The target is a PAS fold-4 domain-containing protein from Geovibrionaceae.

Target sequence: MENKNTKTEEQVLEAFHMMWDEYPSPVMLLSRRHDIITVNKAANTMGIPKGIKCHELTPGVSHAKYCRAAEALKTKTATRAVCKLETTEQVIDSYWIPVHEGGGYLLHFGNDITEYADDSLFA

Starting nanobody binder, numbered sequentially along the chain: EVQLQASGGGLVQPGGSLRLSCAASGILLSELDTSWYRQAPGKQREVVATIAPDGDPDYQDSVEGRFTISRDMAKNTVYLQMNSLKPEDTAVYFCNAMNEENPDEDYWGQGTQVTVSS

Here is the predicted structure of the unmutated complex.
Amino acid sequence: MENKNTKTEEQVLEAFHMMWDEYPSPVMLLSRRHDIITVNKAANTMGIPKGIKCHELTPGVSHAKYCRAAEALKTKTATRAVCKLETTEQVIDSYWIPVHEGGGYLLHFGNDITEYADDSLFA
Amino acid sequence: EVQLQASGGGLVQPGGSLRLSCAASGILLSELDTSWYRQAPGKQREVVATIAPDGDPDYQDSVEGRFTISRDMAKNTVYLQMNSLKPEDTAVYFCNAMNEENPDEDYWGQGTQVTVSS
């Protein structure tokens, strides 16, 4: 059997946990269908489940305006969106990062930047 | 109103075959990414097979060579032909259709039970 440039799911999972398990905020590994494949330690501690789609974490909220996952996969470059959560007034700086040679897997996380946010971000 | 109607489950002996069907109304499956997922008791839901809008199929490693996903565009229906069934394939099977570029367009059918036991 010939080696491939595209990484297997097992290789991607191993690399994800090697690099991100000790990151202090939640990080998710997503499939191109937005399935939560695995999560780092911080996300697990928060109770973020595996085996559901990422948008199922916030049922009833429209994601079409803010989700940049498909763009990241299509362009093979990281995407970013800053959004204000209507329910909590938090300002979240979100990223979707394609896994290099990763067969359509995405790294996804958001950082709470509320204390630094300027209203002009939302004008 | 979008509806996905999954059917074709049942009880079968190891080595047997079943064909699942998922008929759609309110959307055109030819324009969506269509998948079969399964969930066994106490396990997480997992994708089994996907067929892209261009007709390109993709399979979970454990079912490749045994399962075939296909579509009948005239009937707006996706199928999963399951051959050489094993006890490990026992699960509730769900069809899913989604637009990868619009996560608000994510539709699920009700489950159909597949049981493989001797």

All structures and outcomes here are computed rather than measured, so they are plausible but untested predictions.

What happens when the binder takes A52→T in CDR2 together with M98→Y in CDR3?

Result: Computed binding goes up, and this design becomes the current lead. Binder M98 rests against target R33 and K53. Y98 keeps those contacts, reaches target H34 and H55, and hydrogen-bonds to H34. Binder T52 only grazes target R33, where alanine has no lasting contact. Elsewhere, binder D33 gains a salt bridge to target R33, while binder V47 loses touch with it. The broad tyrosine ring seems the likelier contributor, but neither swap is tested alone.

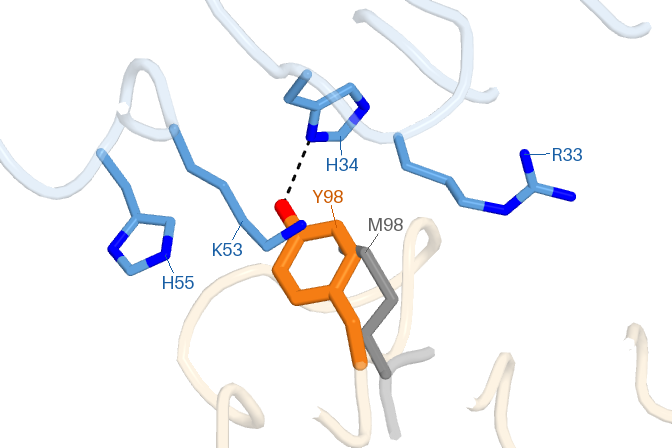
The M98→Y swap, with the old side chain in gray, the new one in orange, and target R33, H34, K53 and H55 in blue. Dashes in these pictures mark polar contacts in a single prediction; a bond that most other predictions lack is treated as absent in the text.

How does the CDR3 swap P103→Q compare with the current lead?

Result: It is predicted to bind more weakly and is set aside. Binder P103 nestles against target H55, H63 and C67. Glutamine trades H63 for target H34, and neighboring binder D104 loses its hydrogen bond to the backbone of target A64. Salt bridges gained elsewhere do not compensate, perhaps because the rigid proline helps shape the loop.

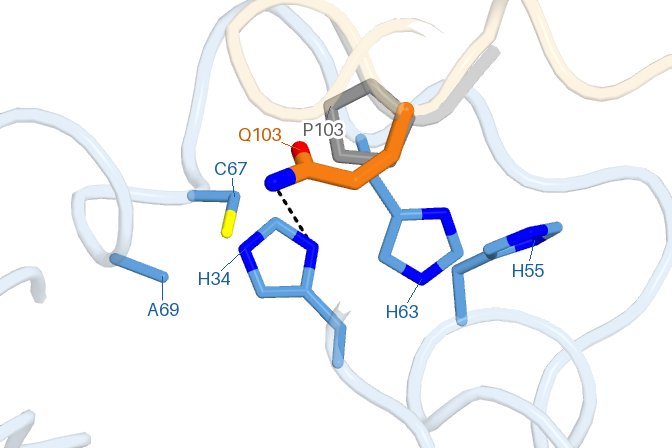
P103→Q beside target H34, H55, H63 and C67.

What about D33→S in CDR1 combined with P103→L?

Result: Computed binding goes down sharply, so neither swap is kept. Serine gives up the packing and salt bridge between binder D33 and target R33. Leucine retains proline's partners and adds target H34, but binder D104 again loses its bond to the target A64 backbone. The missing charge, the altered loop or both could be responsible.

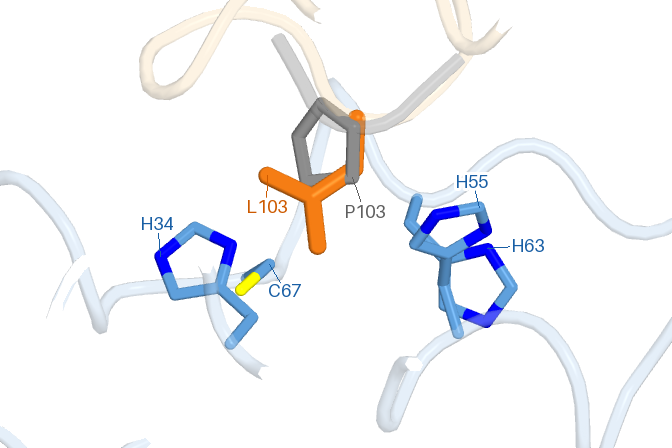
P103→L among target H34, H55, H63 and C67.

What does E100→L do in CDR3?

Result: It is predicted to stabilize the complex and joins the current lead. Binder E100 only brushes target R32, R33, H34 and A70, whereas leucine settles against R33. Target K53 also gains a hydrogen bond with binder N96 and a salt bridge with binder D106, while losing its bond to binder Y37. Arginine has a hydrocarbon stem, and nonpolar contact there may be worth more than a poorly engaged charge.

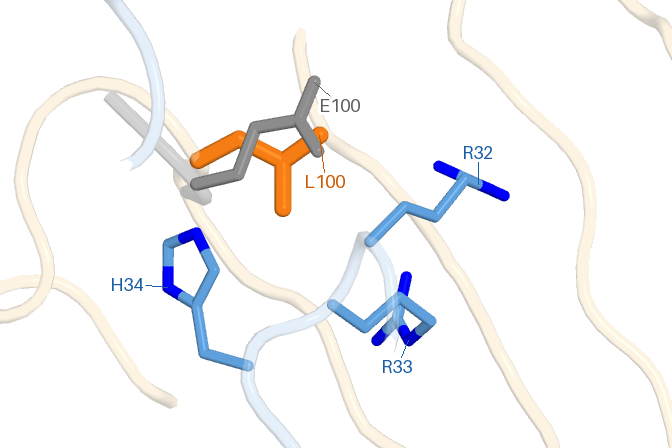
E100→L with target R32, R33 and H34.

How does the design fare with D106→Y, further along CDR3?

Result: It is far inferior by the score and is dropped. Binder D106 lies against target K53 and H55, making a salt bridge with the lysine and a hydrogen bond with the histidine. The tyrosine design cannot be placed reliably on the target, so its contacts are unknown. A bulky, neutral ring plausibly suits this charged spot poorly.

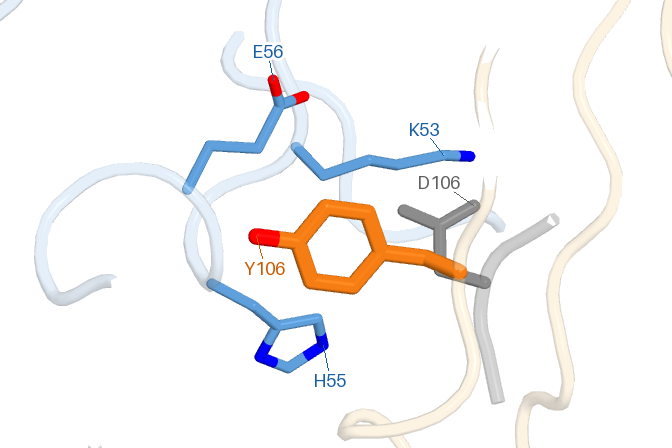
D106→Y near target K53, H55 and E56.

What follows from the CDR3 swap N102→T?

Result: The design is predicted to bind much more weakly, and the current lead stands. Binder N102 makes only glancing contact with target A64, and the threonine design has no dependable modelled position. The contacts do not explain so large a loss, though a branched threonine might disturb the turn of the loop.

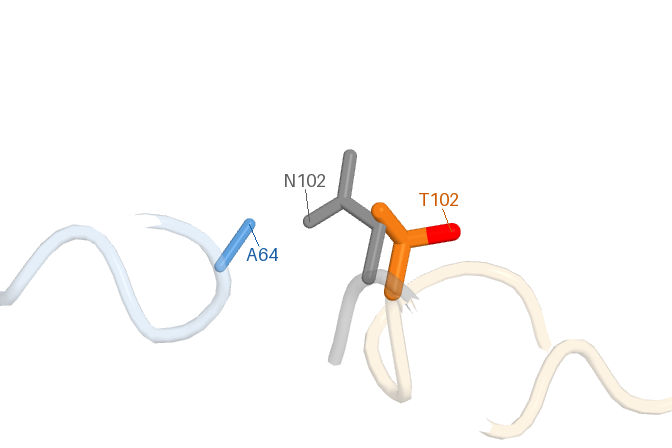
N102→T next to target A64.

What is the effect of D58→E in CDR2?

Result: The design is predicted to bind more tightly and becomes the current lead. Binder D58 has no consistent partner, but glutamate, one carbon longer, forms salt bridges with target R32 and R33. The extra reach probably brings the same charge within range of both arginines. Binder V47 also regains contact with target R33, while binder D33 loses its salt bridge to that residue.

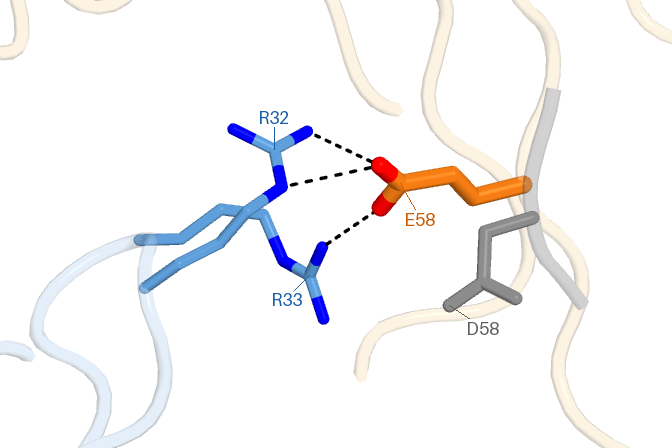
D58→E alongside target R32 and R33.

What if the binder receives both D33→K and L100→K?

Result: The pair is predicted to destabilize the complex greatly and is discarded. In the current lead, binder D33 forms a salt bridge with target R32, and binder L100 leans on target R33. No trustworthy arrangement emerges for the lysine design. Repulsion from the arginines is a reasonable guess, although the two swaps cannot be separated.

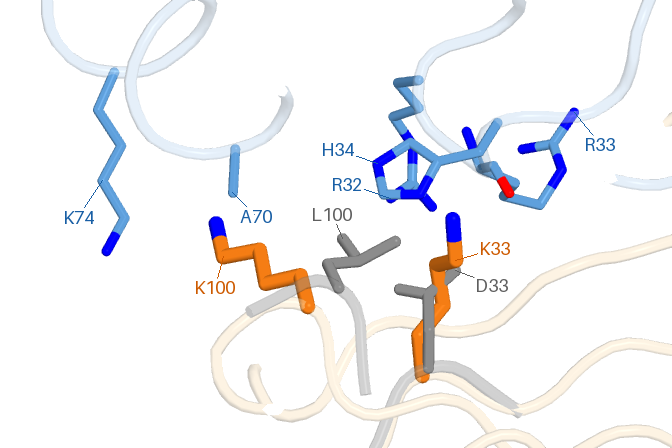
D33→K and L100→K, overlaid on the earlier design's pose, with target R32, R33, H34, A70 and K74.

How does D33→Y perform alongside N96→D in CDR3?

Result: Computed binding goes down, leaving the current lead in place. Binder Y33 loses the salt bridge to target R32 and finds no stable replacement. Binder D96 turns a hydrogen bond with target K53 into a salt bridge, and binder L100 adds contact with target H34. The loss at binder position 33 may outweigh these gains.

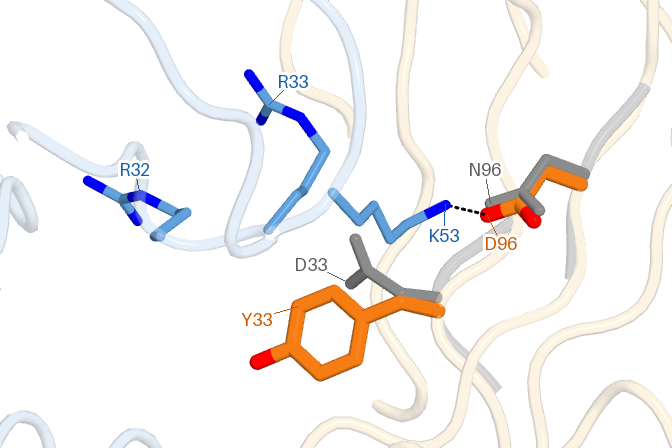
D33→Y and N96→D with target R32, R33 and K53.

Where does Y98→N leave the design?

Result: It is inferior by the score, so tyrosine stays. Binder Y98 hydrogen-bonds to target H34 and presses against H34, K53 and H55. Asparagine merely skims target R33 and K53, and binder R45 and N102 lose contact with target I52 and A64, respectively. A small polar side chain apparently cannot fill the space that the ring occupies.

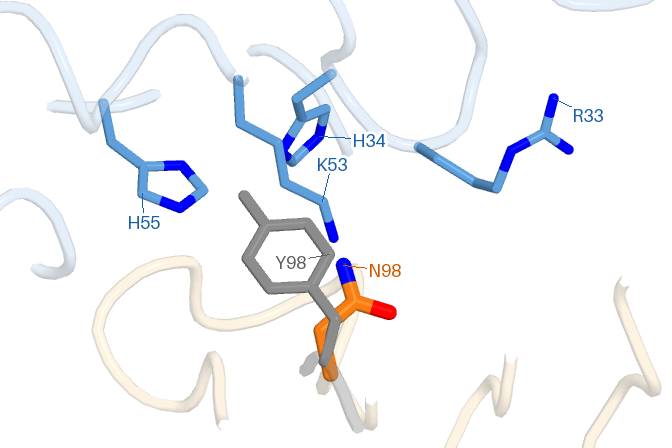
Y98→N amid target R33, H34, K53 and H55.

What does N96→D do on its own?

Result: Computed binding is essentially unchanged, and the swap is not carried forward. The hydrogen bond to target K53 again becomes a salt bridge. That lysine already pairs with binder D106, so another charge may barely repay the cost of shedding its water. This also points to D33→Y as the likely source of the loss when the two are combined.

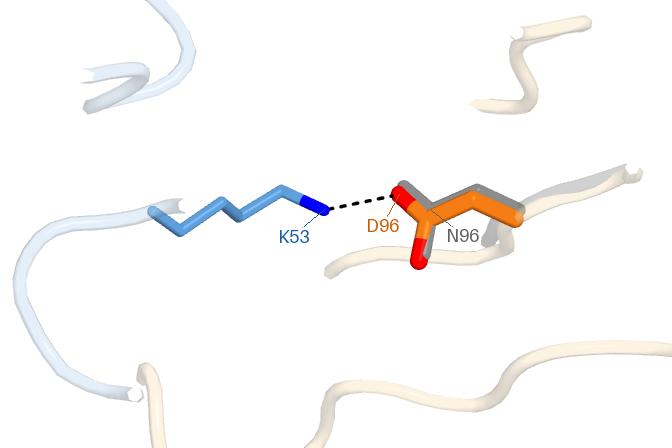
N96→D beside target K53.

What comes of pairing Y98→F with D106→N?

Result: Together they are predicted to destabilize the complex, and neither is adopted. Binder F98 preserves the ring contacts and adds target R33, but loses the hydrogen bond to target H34. Binder N106 still bonds to target H55 and replaces a close approach of like charges with a hydrogen bond to target E56, yet forfeits the salt bridge to target K53. The lost polar links may matter more than the new ones, but each swap's share is unclear.

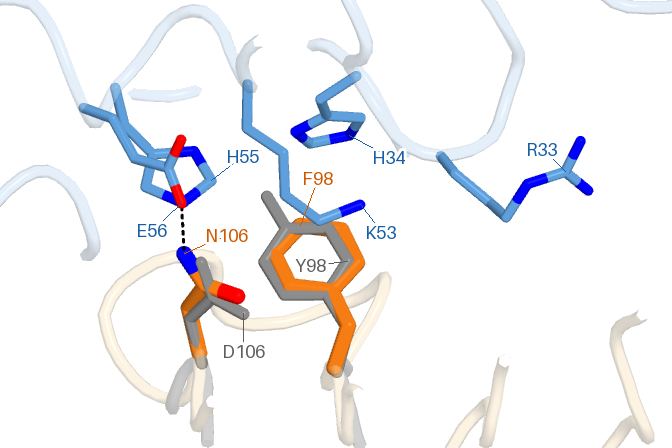
Y98→F and D106→N with target R33, H34, K53, H55 and E56.

How does the complex respond to D104→G in CDR3?

Result: Computed binding goes down, and the current lead is retained. Binder D104 fits against target S62 and H63, hydrogen-bonding to S62 and to the backbone of target H63 and A64. Glycine has no side chain and maintains none of these contacts, which probably accounts for the decline.

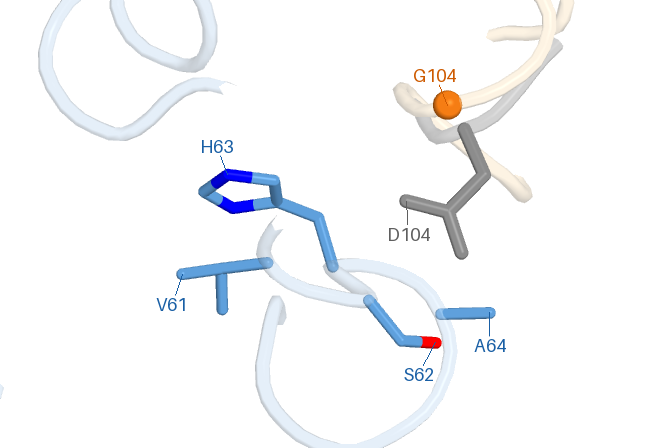
D104→G by target V61, S62, H63 and A64.

And what about D104→Y?

Result: This design is predicted to bind far more weakly and is not kept. Tyrosine still touches target S62 and H63 and bonds to the backbone of target V61, S62 and H63, but no longer to A64. Binder N102 and P103 lose their contacts with target A64 and C67, respectively. The large ring may unsettle its neighbors, though the contacts only partly explain the size of the drop.

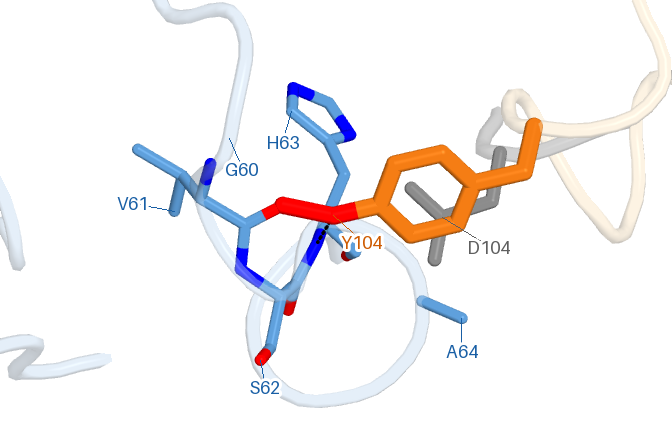
D104→Y along target G60, V61, S62, H63 and A64.

What does D104→Q do at the same position?

Result: Computed binding goes down steeply, so aspartate remains. Glutamine loses the hydrogen bonds to the target loop and only brushes target H55. The binder shifts, making new contacts with target R33 while its framework residues Y37 and Q44 part from target D35 and K50. Taken with glycine and tyrosine, this suggests that the loop favors aspartate's short, charged side chain.

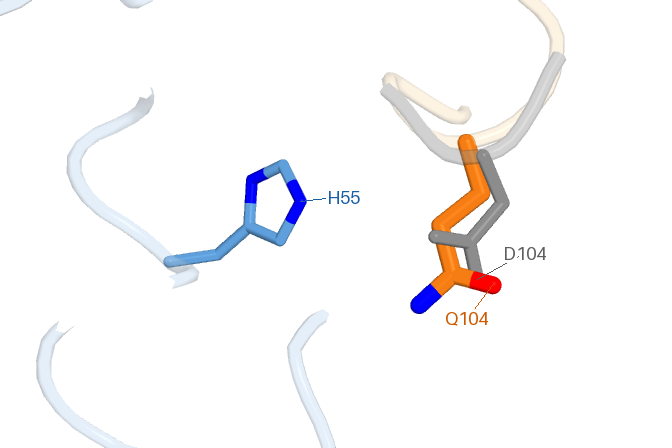
D104→Q near target H55, with the old binder overlaid on the new pose.

How does L100→P compare with the current lead?

Result: By the score it is inferior, and leucine is kept. Binder L100 sits against target R33, while proline makes only faint contact with target R32, H34 and A70. Binder V47 also loses target R33, and binder D33 switches its salt bridge from target R32 to R33. Nonpolar character alone seems insufficient without leucine's reach.

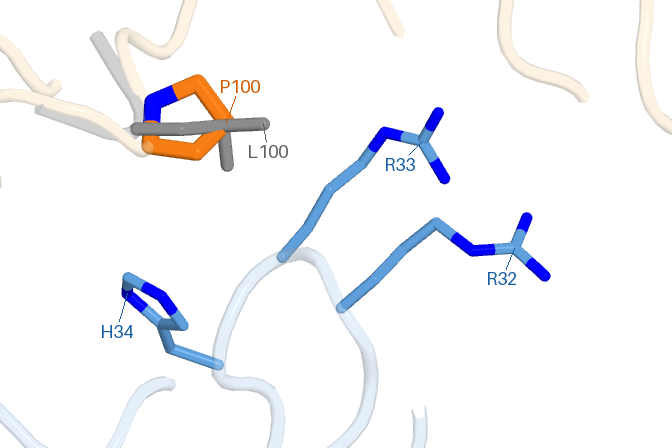
L100→P with target R32, R33 and H34.

The best design overall carries A52→T, D58→E, M98→Y and E100→L. It is predicted to bind far more tightly than the starting nanobody, with a confidently modelled interface.

Final sequence: EVQLQASGGGLVQPGGSLRLSCAASGILLSELDTSWYRQAPGKQREVVATITPDGDPEYQDSVEGRFTISRDMAKNTVYLQMNSLKPEDTAVYFCNAYNLENPDEDYWGQGTQVTVSS

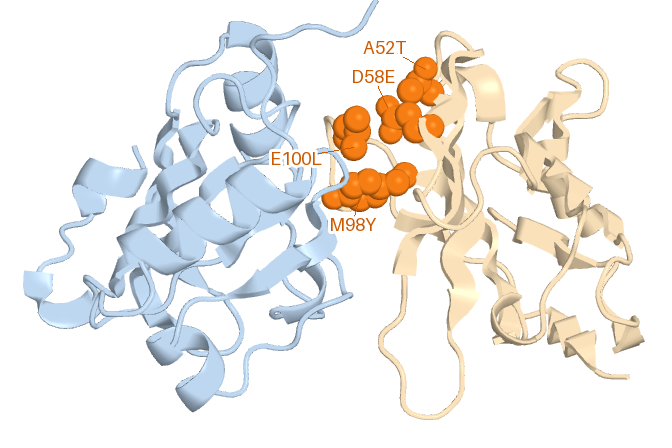
The whole final complex, with the target in pale blue, the binder in pale orange, and side chains that differ from the start as orange spheres.

What do the predictions favor in a binder for this target?

Around target R32 and R33, they favor acids that reach the arginines, as binder D33 and E58 do, plus nonpolar contact from binder L100. Against target H34, K53 and H55, they favor an aromatic ring that can hydrogen-bond at binder position 98 and aspartate at 106, while 96 accepts asparagine or aspartate. Along the target loop from S62 to C67, they favor keeping binder N102, P103 and D104. The binder's framework contributes too, with Y37, Q44 and R45 meeting target D35, K50 and E56, although no swap probes those positions.

The predictions argue against placing lysines near the arginine pair, replacing the ring at binder position 98 with a small side chain, putting tyrosine at 104 or 106, or altering the stretch from 102 to 104, even where its contact with the target looks slight.